# Designing a minibinder for transcription factor E

The target is the HTH TFE/IIEalpha-type domain of transcription factor E from Saccharolobus solfataricus.

Target sequence: AEDLFINLAKSLLGDDVIDVLRILLDKGTEMTDEEIANQLNIKVNDVRKKLNLLEEQGFVSYRKTRDKDSGWFIYYWKPNIDQIN

Starting binder sequence: NKLELSRREVEAFVRFVAIMIKRGKVSLRTLLNILRFLKRNMSKSSFALFIKLLKKEVPKNKAVMKVIRKVEAEKSQ

Predicted structure:
Amino acid sequence: AEDLFINLAKSLLGDDVIDVLRILLDKGTEMTDEEIANQLNIKVNDVRKKLNLLEEQGFVSYRKTRDKDSGWFIYYWKPNIDQIN
Amino acid sequence: NKLELSRREVEAFVRFVAIMIKRGKVSLRTLLNILRFLKRNMSKSSFALFIKLLKKEVPKNKAVMKVIRKVEAEKSQ
């Protein structure tokens, strides 16, 4: 099922977003953009662009939470398909 | 090659597509393309189950249902 989900995303959005989508599927839990960027060794802004494209088409979702110490919002991302393994 | 999916896997795809529809994330053209992609890549039995369950999960929107029924009726190639 995950391969079909990935191939659908490739079909609609191209190959560029797939590294982010695959990392999210492999993780099995929510990730921040900074965590994704660190694992892929790419700039956070590049990850954010890919996440926004994926979210626009409904492949990923986020929740935001306020970090009590800094006052900034933290965005946690997940794929929009239930993971089956 | 067409994939035979378990019921759990089909249900996961139903929930995914239903969210796209309910949130208005996709145009009707994009939905049509998604459904055609899934029909081409799922076994006949898996796609039949997918469509049956999807019809139960979506809001009653005549345009969306028309697209679903159109793809359901299309002959696989």

Every structure and every verdict on binding here comes from computation, not from experiment.

## 1. Glu9Arg, Thr30Ser and Phe37Tyr

In the starting binder, the first baseline, Glu9 rests on target Ala1 and Ile84, Thr30 grazes target Gln57, and Phe37 covers target Leu4, Asn7, Leu8 and Ser11. What happens when all three change?

Result: The variant is a far poorer predicted binder, and the baseline stays. The model cannot place it reliably on the target, so no contacts show which mutation matters.

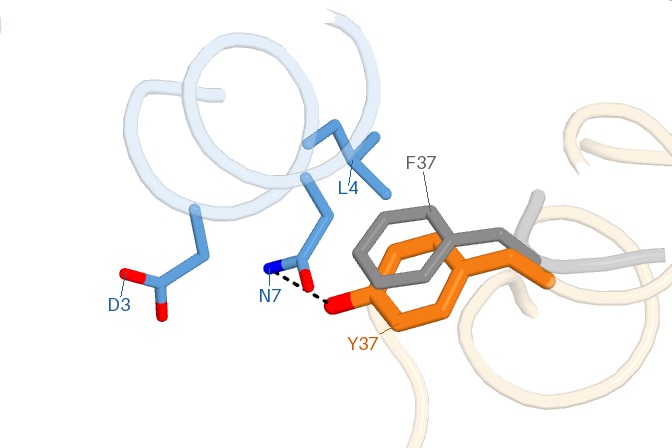
Phe37Tyr near target Asp3, Leu4 and Asn7, with the old binder laid onto the new pose, the old side chain gray, the new one orange and target residues blue. The close-ups each come from a single predicted structure, whose polar contacts are dashed; the text counts only contacts that most of the models share.

## 2. Leu38Phe

Leu38, in the binder's second helix, touches target Leu4. How does an aromatic ring fare here?

Result: The mutation is predicted to be harmless, with no clear benefit, and is not kept. Phe38 reaches target Leu8 as well as Leu4, suggesting room for a ring, while gains and losses elsewhere may cancel out.

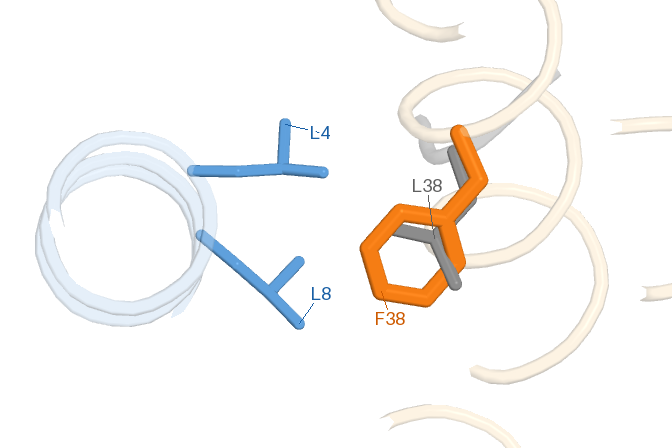
Leu38Phe beside target Leu4 and Leu8.

## 3. Phe13Leu and Met20Lys

In the binder's first helix, Phe13 nestles among target Ala1, Leu4, Phe5 and Ile81, while Met20 brushes target Gln57 and Gly58. What do leucine and lysine do in their places?

Result: By the model, this variant is much less likely to bind, and it is dropped. Lys20 hydrogen-bonds to target Gln57, but Leu13 only skims target Leu4 and Ile84. Lost nonpolar packing is a plausible cause, though neither mutation is tested alone.

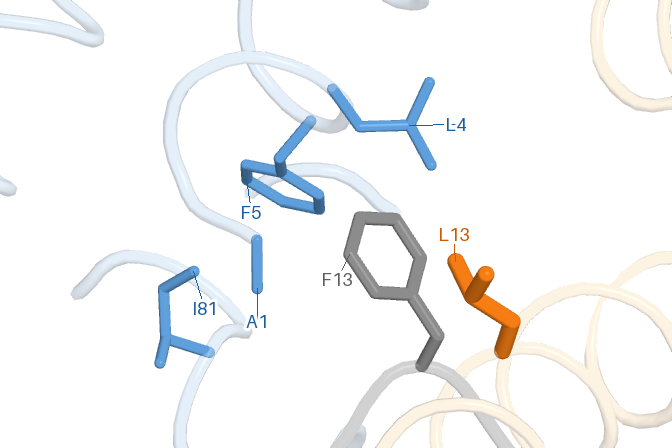
Phe13Leu among target Ala1, Leu4, Phe5 and Ile81.

## 4. Phe37Leu and Met42Phe

Binder Phe37 spans target Leu4, Asn7, Leu8 and Ser11, and Met42, in a binder loop, meets target Leu4. What if one position loses a ring and the other gains one?

Result: The pair is predicted to be very harmful and is discarded. Leu37 retains only target Leu4 and Leu8, and Phe42 stays on Leu4. The binder shifts, taking its Phe13 off target Ala1 and Phe5, which may contribute to the decline.

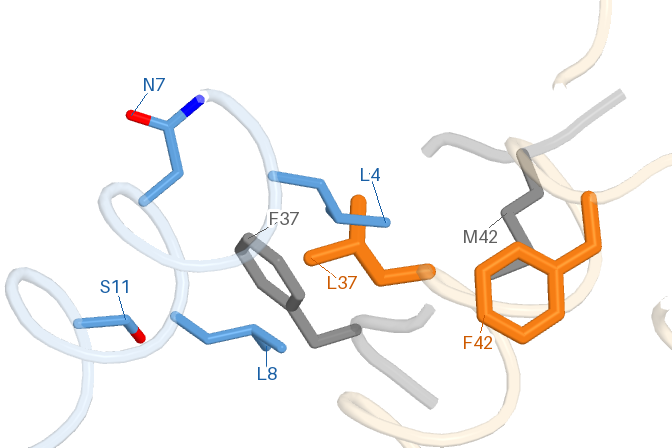
Phe37Leu and Met42Phe with target Leu4, Asn7, Leu8 and Ser11.

## 5. Phe37Met and Met42Phe

The same two binder residues, both on target Leu4, change again. How does flexible methionine at 37 work with phenylalanine at 42?

Result: This too is a far poorer predicted binder than the baseline, which stands. Met37 touches target Leu4 and Leu8, Phe42 touches Leu4, and binder Phe13 again loses target Phe5. The shared Met42Phe could be responsible, but it is not separated from the changes at 37.

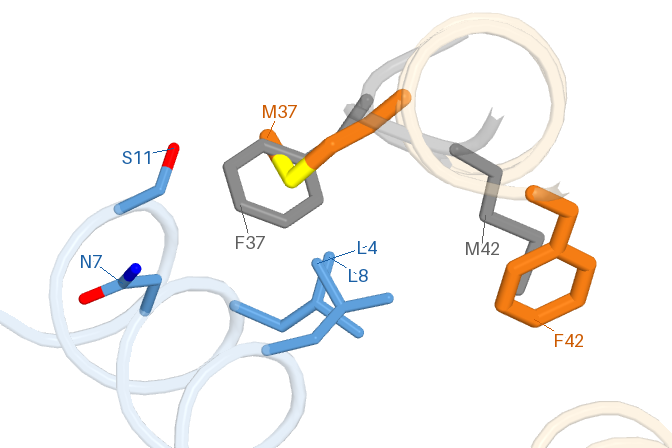
Phe37Met and Met42Phe with target Leu4, Asn7, Leu8 and Ser11.

## 6. Phe16Lys and Lys25His

Binder Phe16 lies against target Phe5, Leu8, Phe59 and Asn80, and the binder's loop residue Lys25 forms a salt bridge with target Glu55. What follows from lysine at 16 and histidine at 25?

Result: Binding becomes much less likely, by the model, and the variant is set aside. No dependable pose emerges. A charge probably suits this largely nonpolar patch badly, and mostly neutral histidine is a weak partner for glutamate.

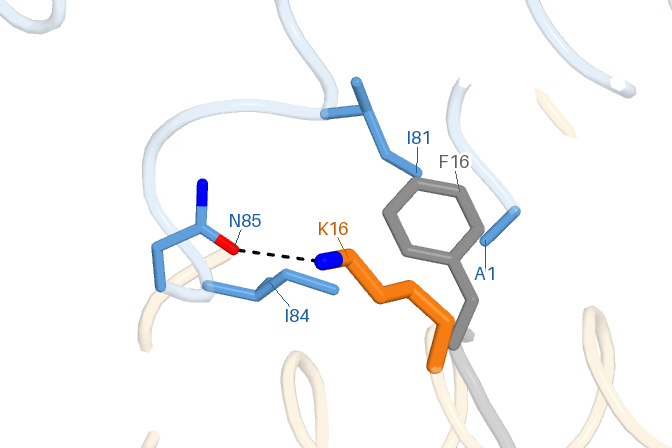
Phe16Lys near target Ala1, Ile81, Ile84 and Asn85, with the old binder laid onto the new pose.

## 7. Glu9Leu and Ala12Tyr

Binder Glu9 contacts target Ala1 and Ile84, and Ala12, one helical turn along, sits on target Ile81. How does the interface respond to more hydrophobic bulk?

Result: These mutations are predicted to be strongly harmful, and neither is kept. The binder's position is uncertain. Tyrosine may be too large for alanine's space, although losing Glu9 could also matter.

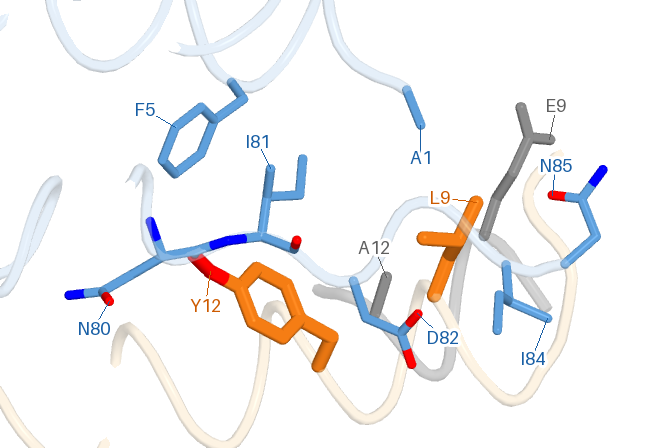
Ala12Tyr and Glu9Leu with target residues including Ala1, Phe5, Ile81 and Ile84.

## 8. Phe13Val, Phe37Thr and Asn41Trp

Binder Phe13, Phe37 and Asn41 all touch target Leu4. What comes of shrinking the first two and enlarging the third?

Result: The model rates this a far poorer binder, so the baseline holds. There is no trustworthy pose to inspect. Short, beta-branched valine and threonine cover little surface and are not ideal in helices, which may be part of the cost.

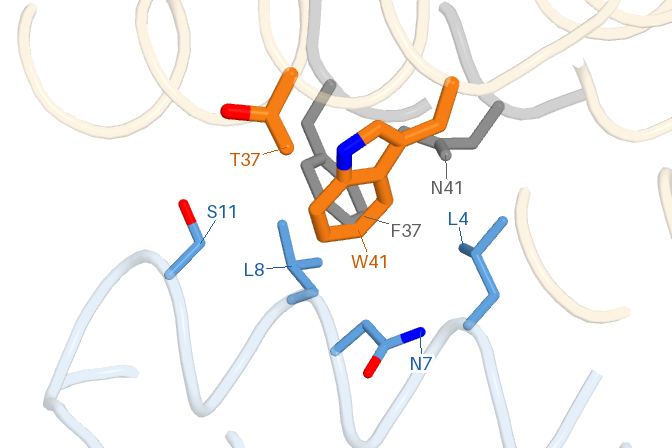
Phe37Thr and Asn41Trp beside target Leu4, Asn7, Leu8 and Ser11.

## 9. Ala12Ile and Phe37Trp

Binder Ala12 faces target Ile81, and binder Phe37 lies along the target helix from Leu4 to Ser11. What if both grow?

Result: The variant is much less likely to bind, by the model, and is rejected. With no convincing placement on the target, crowding at either position is only a guess.

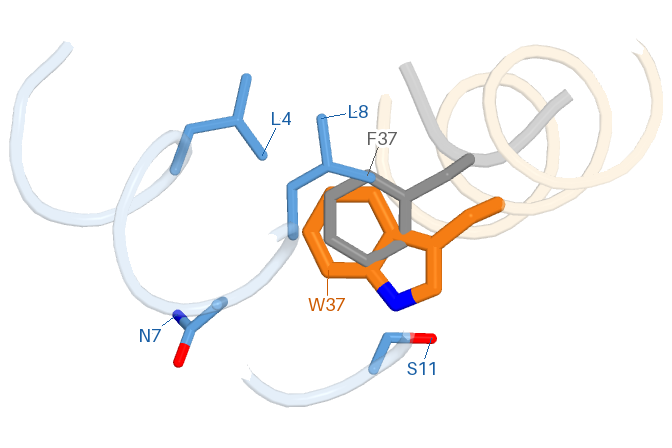
Phe37Trp beside target Leu4, Asn7, Leu8 and Ser11.

## 10. Ala12Tyr, Phe13Tyr and Arg23Trp

Binder Ala12 and Phe13 share target Ile81, and binder Arg23 hydrogen-bonds to target Ser61. How do large aromatic residues fare along this helix?

Result: The combination is predicted to be very harmful and goes no further. The pose is unresolved. Bulk at 12, a buried hydroxyl at 13 and the loss of arginine at 23 are all possible causes.

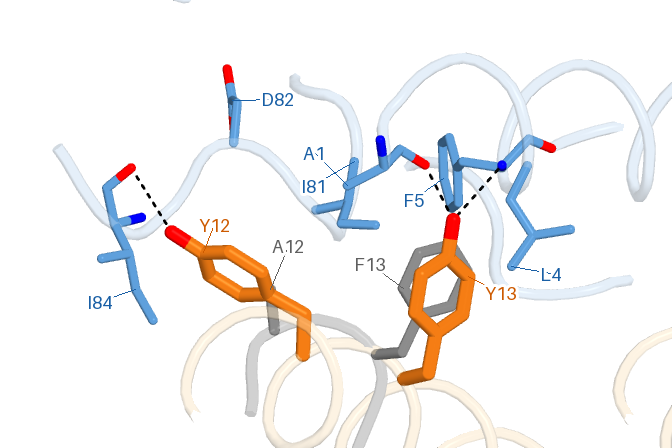
Phe13Tyr and Ala12Tyr with target residues including Leu4, Phe5 and Ile81.

## 11. Phe16Pro, Lys25Arg and Asn41Glu

Binder Phe16 covers target Phe5, Leu8, Phe59 and Asn80, while binder Lys25 pairs with target Glu55 and binder Asn41 meets target Leu4. What does a proline in the first helix do alongside two polar swaps?

Result: A far poorer predicted binder emerges, leaving the baseline unchanged. Arg25 keeps the salt bridge and Glu41 stays on target Leu4, but Pro16 holds only target Phe5 and Asn80. Binder Arg15 also loses its salt bridge with target Asp82 and nears target Lys78. Thinner packing and charge repulsion may both contribute.

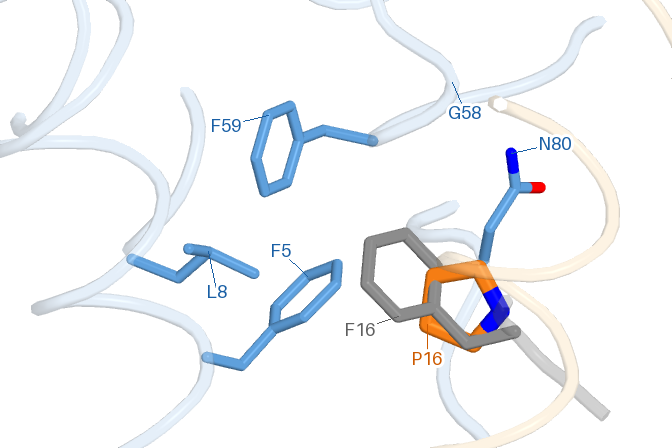
Phe16Pro among target Phe5, Leu8, Gly58, Phe59 and Asn80.

## 12. Phe16Pro, Arg23Lys and Leu38Phe

Binder Phe16 occupies the patch around target Phe5 and Phe59, binder Arg23 bonds to target Ser61, and binder Leu38 touches target Leu4. How does proline at 16 fare in this company?

Result: The variant is a better predicted binder and becomes the baseline. The pose moves, putting Pro16 on target Leu8 and Phe59, Lys23 in a salt bridge with target Glu56, and Phe38 on target Leu4 and Leu8. Binder Arg15, Val17 and Ile19 pick up target Gly58, Leu8 and Gln57, respectively.

Leu38Phe alone changes little, and Phe16Pro belongs to a much poorer design in variant 11. The gain may therefore depend on the combination and its new seating, though Arg23Lys is not tested alone.

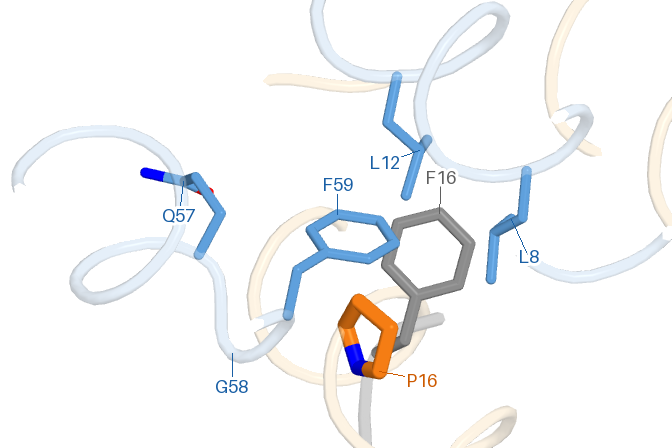
Phe16Pro near target Leu8, Leu12, Gln57, Gly58 and Phe59, with the old binder laid onto the new pose.

## 13. Phe37Glu

In the new baseline, binder Phe37 touches target Leu4 and Asn7. What happens when an acidic side chain replaces the ring?

Result: The mutation is predicted to be helpful and is carried forward. Glu37 still leans on target Leu4 and now hydrogen-bonds to Asn7, while binder Leu3 gains target Ala1. Glutamate probably suits this mixed surface by offering its carbon stem to the leucine and its carboxylate to the amide.

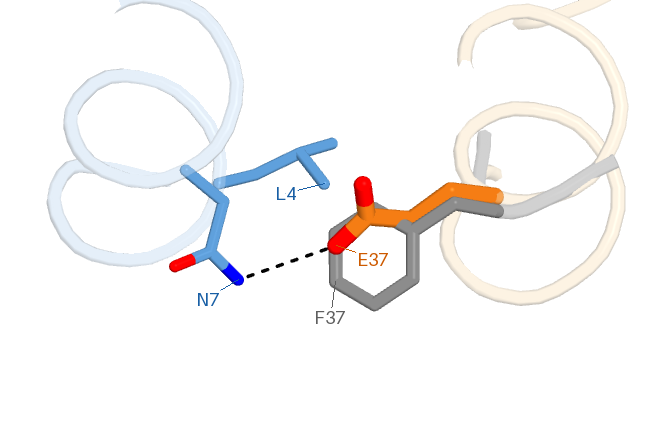
Phe37Glu beside target Leu4 and Asn7.

## 14. Asn41Glu and Lys75Pro

Binder Asn41 rests on target Leu4, whereas Lys75, in the binder's tail, has no lasting target contact. Do glutamate and proline make a difference?

Result: The variant is about as likely to bind, by the model, and is not adopted. Glu41 keeps target Leu4, suggesting that either side chain can supply this contact, and Pro75 remains unengaged.

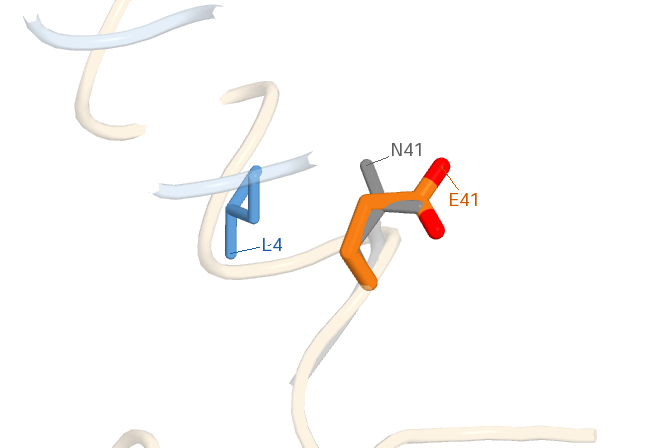
Asn41Glu beside target Leu4.

## 15. Met20Ala and Lys75Pro

Binder Met20 now lies against target Leu12 and Gln57, and binder Lys75 has no steady partner. What does trimming methionine do alongside the tail proline?

Result: This is a slightly better predicted binder, and both mutations join the baseline. Ala20 keeps target Leu12, and binder Pro16 gains a backbone hydrogen bond to target Gln57. The smaller residue may let Gln57 approach the helix. Met20Ala is the likelier contributor, since Pro75 stays clear of the target, but it is not isolated.

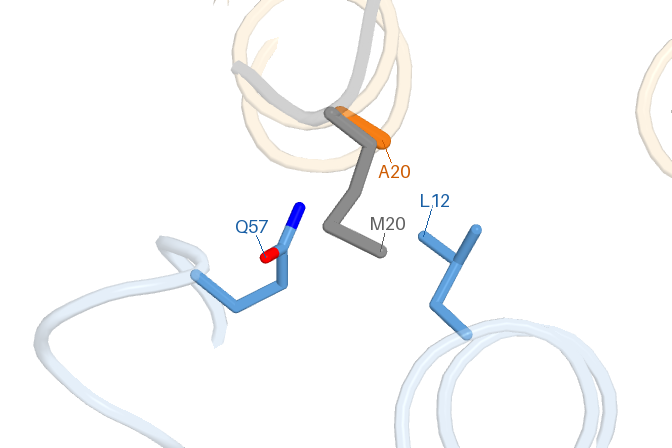
Met20Ala beside target Leu12 and Gln57.

## 16. Pro16Ile

Binder Pro16 contacts target Leu8 and Phe59, and its backbone bonds to target Gln57. How does isoleucine compare?

Result: The swap is predicted to be harmless but no real help, so proline stays. Ile16 reaches target Phe5, Leu8, Gly58 and Phe59 without that hydrogen bond, while binder Ala12 and Arg15 lose target Ile81 and Gly58, respectively. The gains and losses appear to balance.

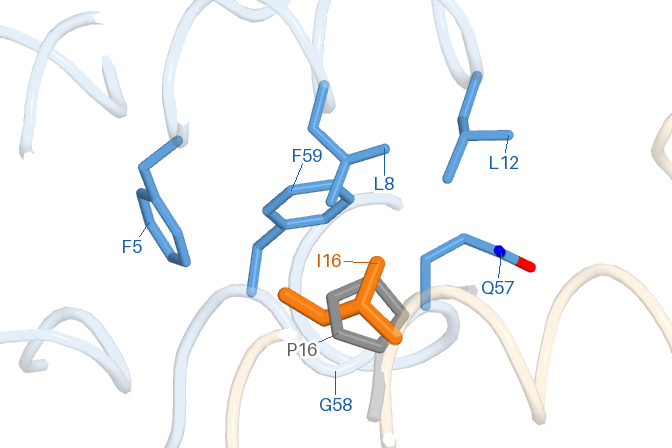
Pro16Ile with target residues including Phe5, Leu8, Gln57, Gly58 and Phe59.

## 17. Ile19Arg and Ala63Lys

Binder Ile19 leans on target Gln57, and Ala63, in the binder's fourth helix, lacks a stable contact. What do two added positive charges bring?

Result: The variant is a comparable predicted binder, and the baseline remains. Arg19 touches target Gln57 and Gly58 and hydrogen-bonds to the backbone of target Glu55 and Glu56, while Lys63 finds no partner. The new bonds may only repay the cost of displacing water.

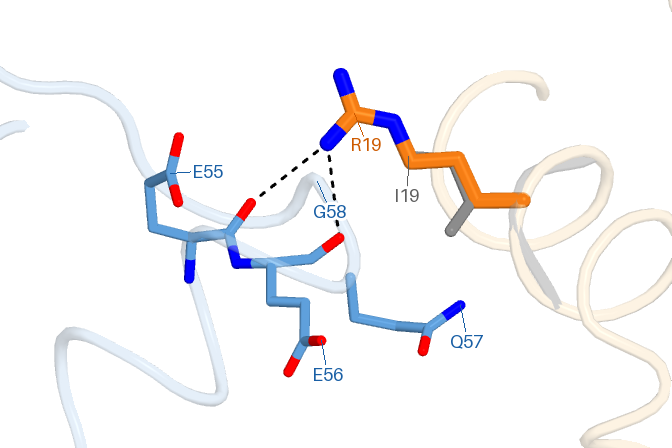
Ile19Arg beside target Glu55, Glu56, Gln57 and Gly58.

## 18. Glu11Lys, Lys25Arg and Val64Ala

Binder Glu11 and Val64 have no consistent target contact, and binder Lys25 now just grazes target Gln57. What is the effect of changing them together?

Result: By the model, the likelihood of binding hardly moves, and none is kept. Arg25 only brushes target Leu12, Leu13 and Gln57, and the other two remain uninvolved, which probably explains the indifference.

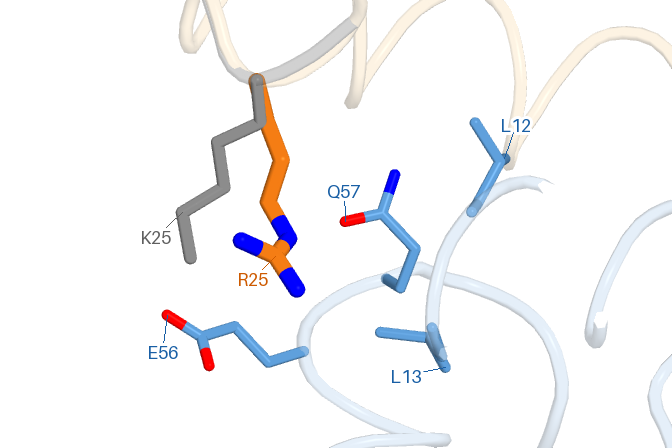
Lys25Arg near target Leu12, Leu13, Glu56 and Gln57.

## 19. Glu37Tyr and Phe38Ile

Binder Glu37 touches target Leu4 and bonds to Asn7, while binder Phe38 covers target Leu4 and Leu8. What if the aromatic ring sits at 37 instead of 38?

Result: The pair is predicted to be roughly neutral and is not retained. Tyr37 preserves the target Leu4 contact and the Asn7 hydrogen bond, but Ile38 makes no steady contact. New hydrogen bonds from binder Ser6 to target Gln83 and binder Glu9 to target Asn85 may compensate.

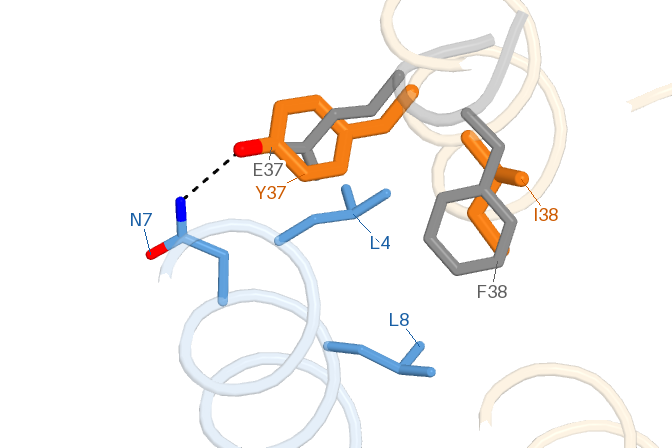
Glu37Tyr and Phe38Ile with target Leu4, Asn7 and Leu8.

## The final design

Variant 15 is the best overall, a far better predicted binder than the start, with a confidently modelled interface. It carries Phe16Pro, Met20Ala, Arg23Lys, Phe37Glu, Leu38Phe and Lys75Pro.

Final binder sequence: NKLELSRREVEAFVRPVAIAIKKGKVSLRTLLNILREFKRNMSKSSFALFIKLLKKEVPKNKAVMKVIRKVEAEPSQ

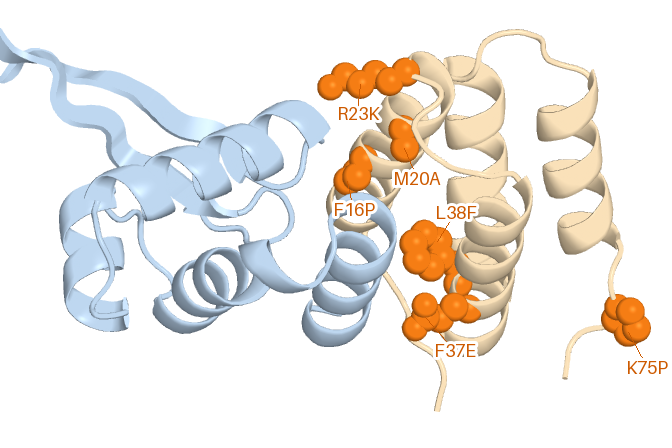
The final complex, with the target pale blue, the binder pale orange and side chains that differ from the start as orange spheres.

## What this target wants from a binder

The predictions favor nonpolar cover for target Leu4, Phe5, Leu8, Leu12, Phe59 and Ile81. Binder Ala12, Phe13, Pro16, Val17 and Ala20 provide it from the first helix, Ile34 and Phe38 from the second, and Leu3, Val26 and Met42 from loops. In the final pose, proline and isoleucine serve about equally at 16, and a small residue seems slightly preferred at 20.

Around that patch, the model favors well-placed polar partners. The clearest case is binder Glu37, which touches target Leu4 while bonding to Asn7; tyrosine can make the same contacts. Binder Lys23 ends up hydrogen-bonded to the backbone of target Glu56, and the backbone of binder Pro16 to target Gln57. Extra hydrogen bonds, such as those from arginine at 19, need not improve predicted binding.

The predictions argue against enlarging binder Ala12, replacing Phe13, placing lysine at 16 or placing phenylalanine at 42. Each warning comes from combined mutations of the starting design, so none is proven alone, and a side chain is best judged together with its neighbours and the pose they produce.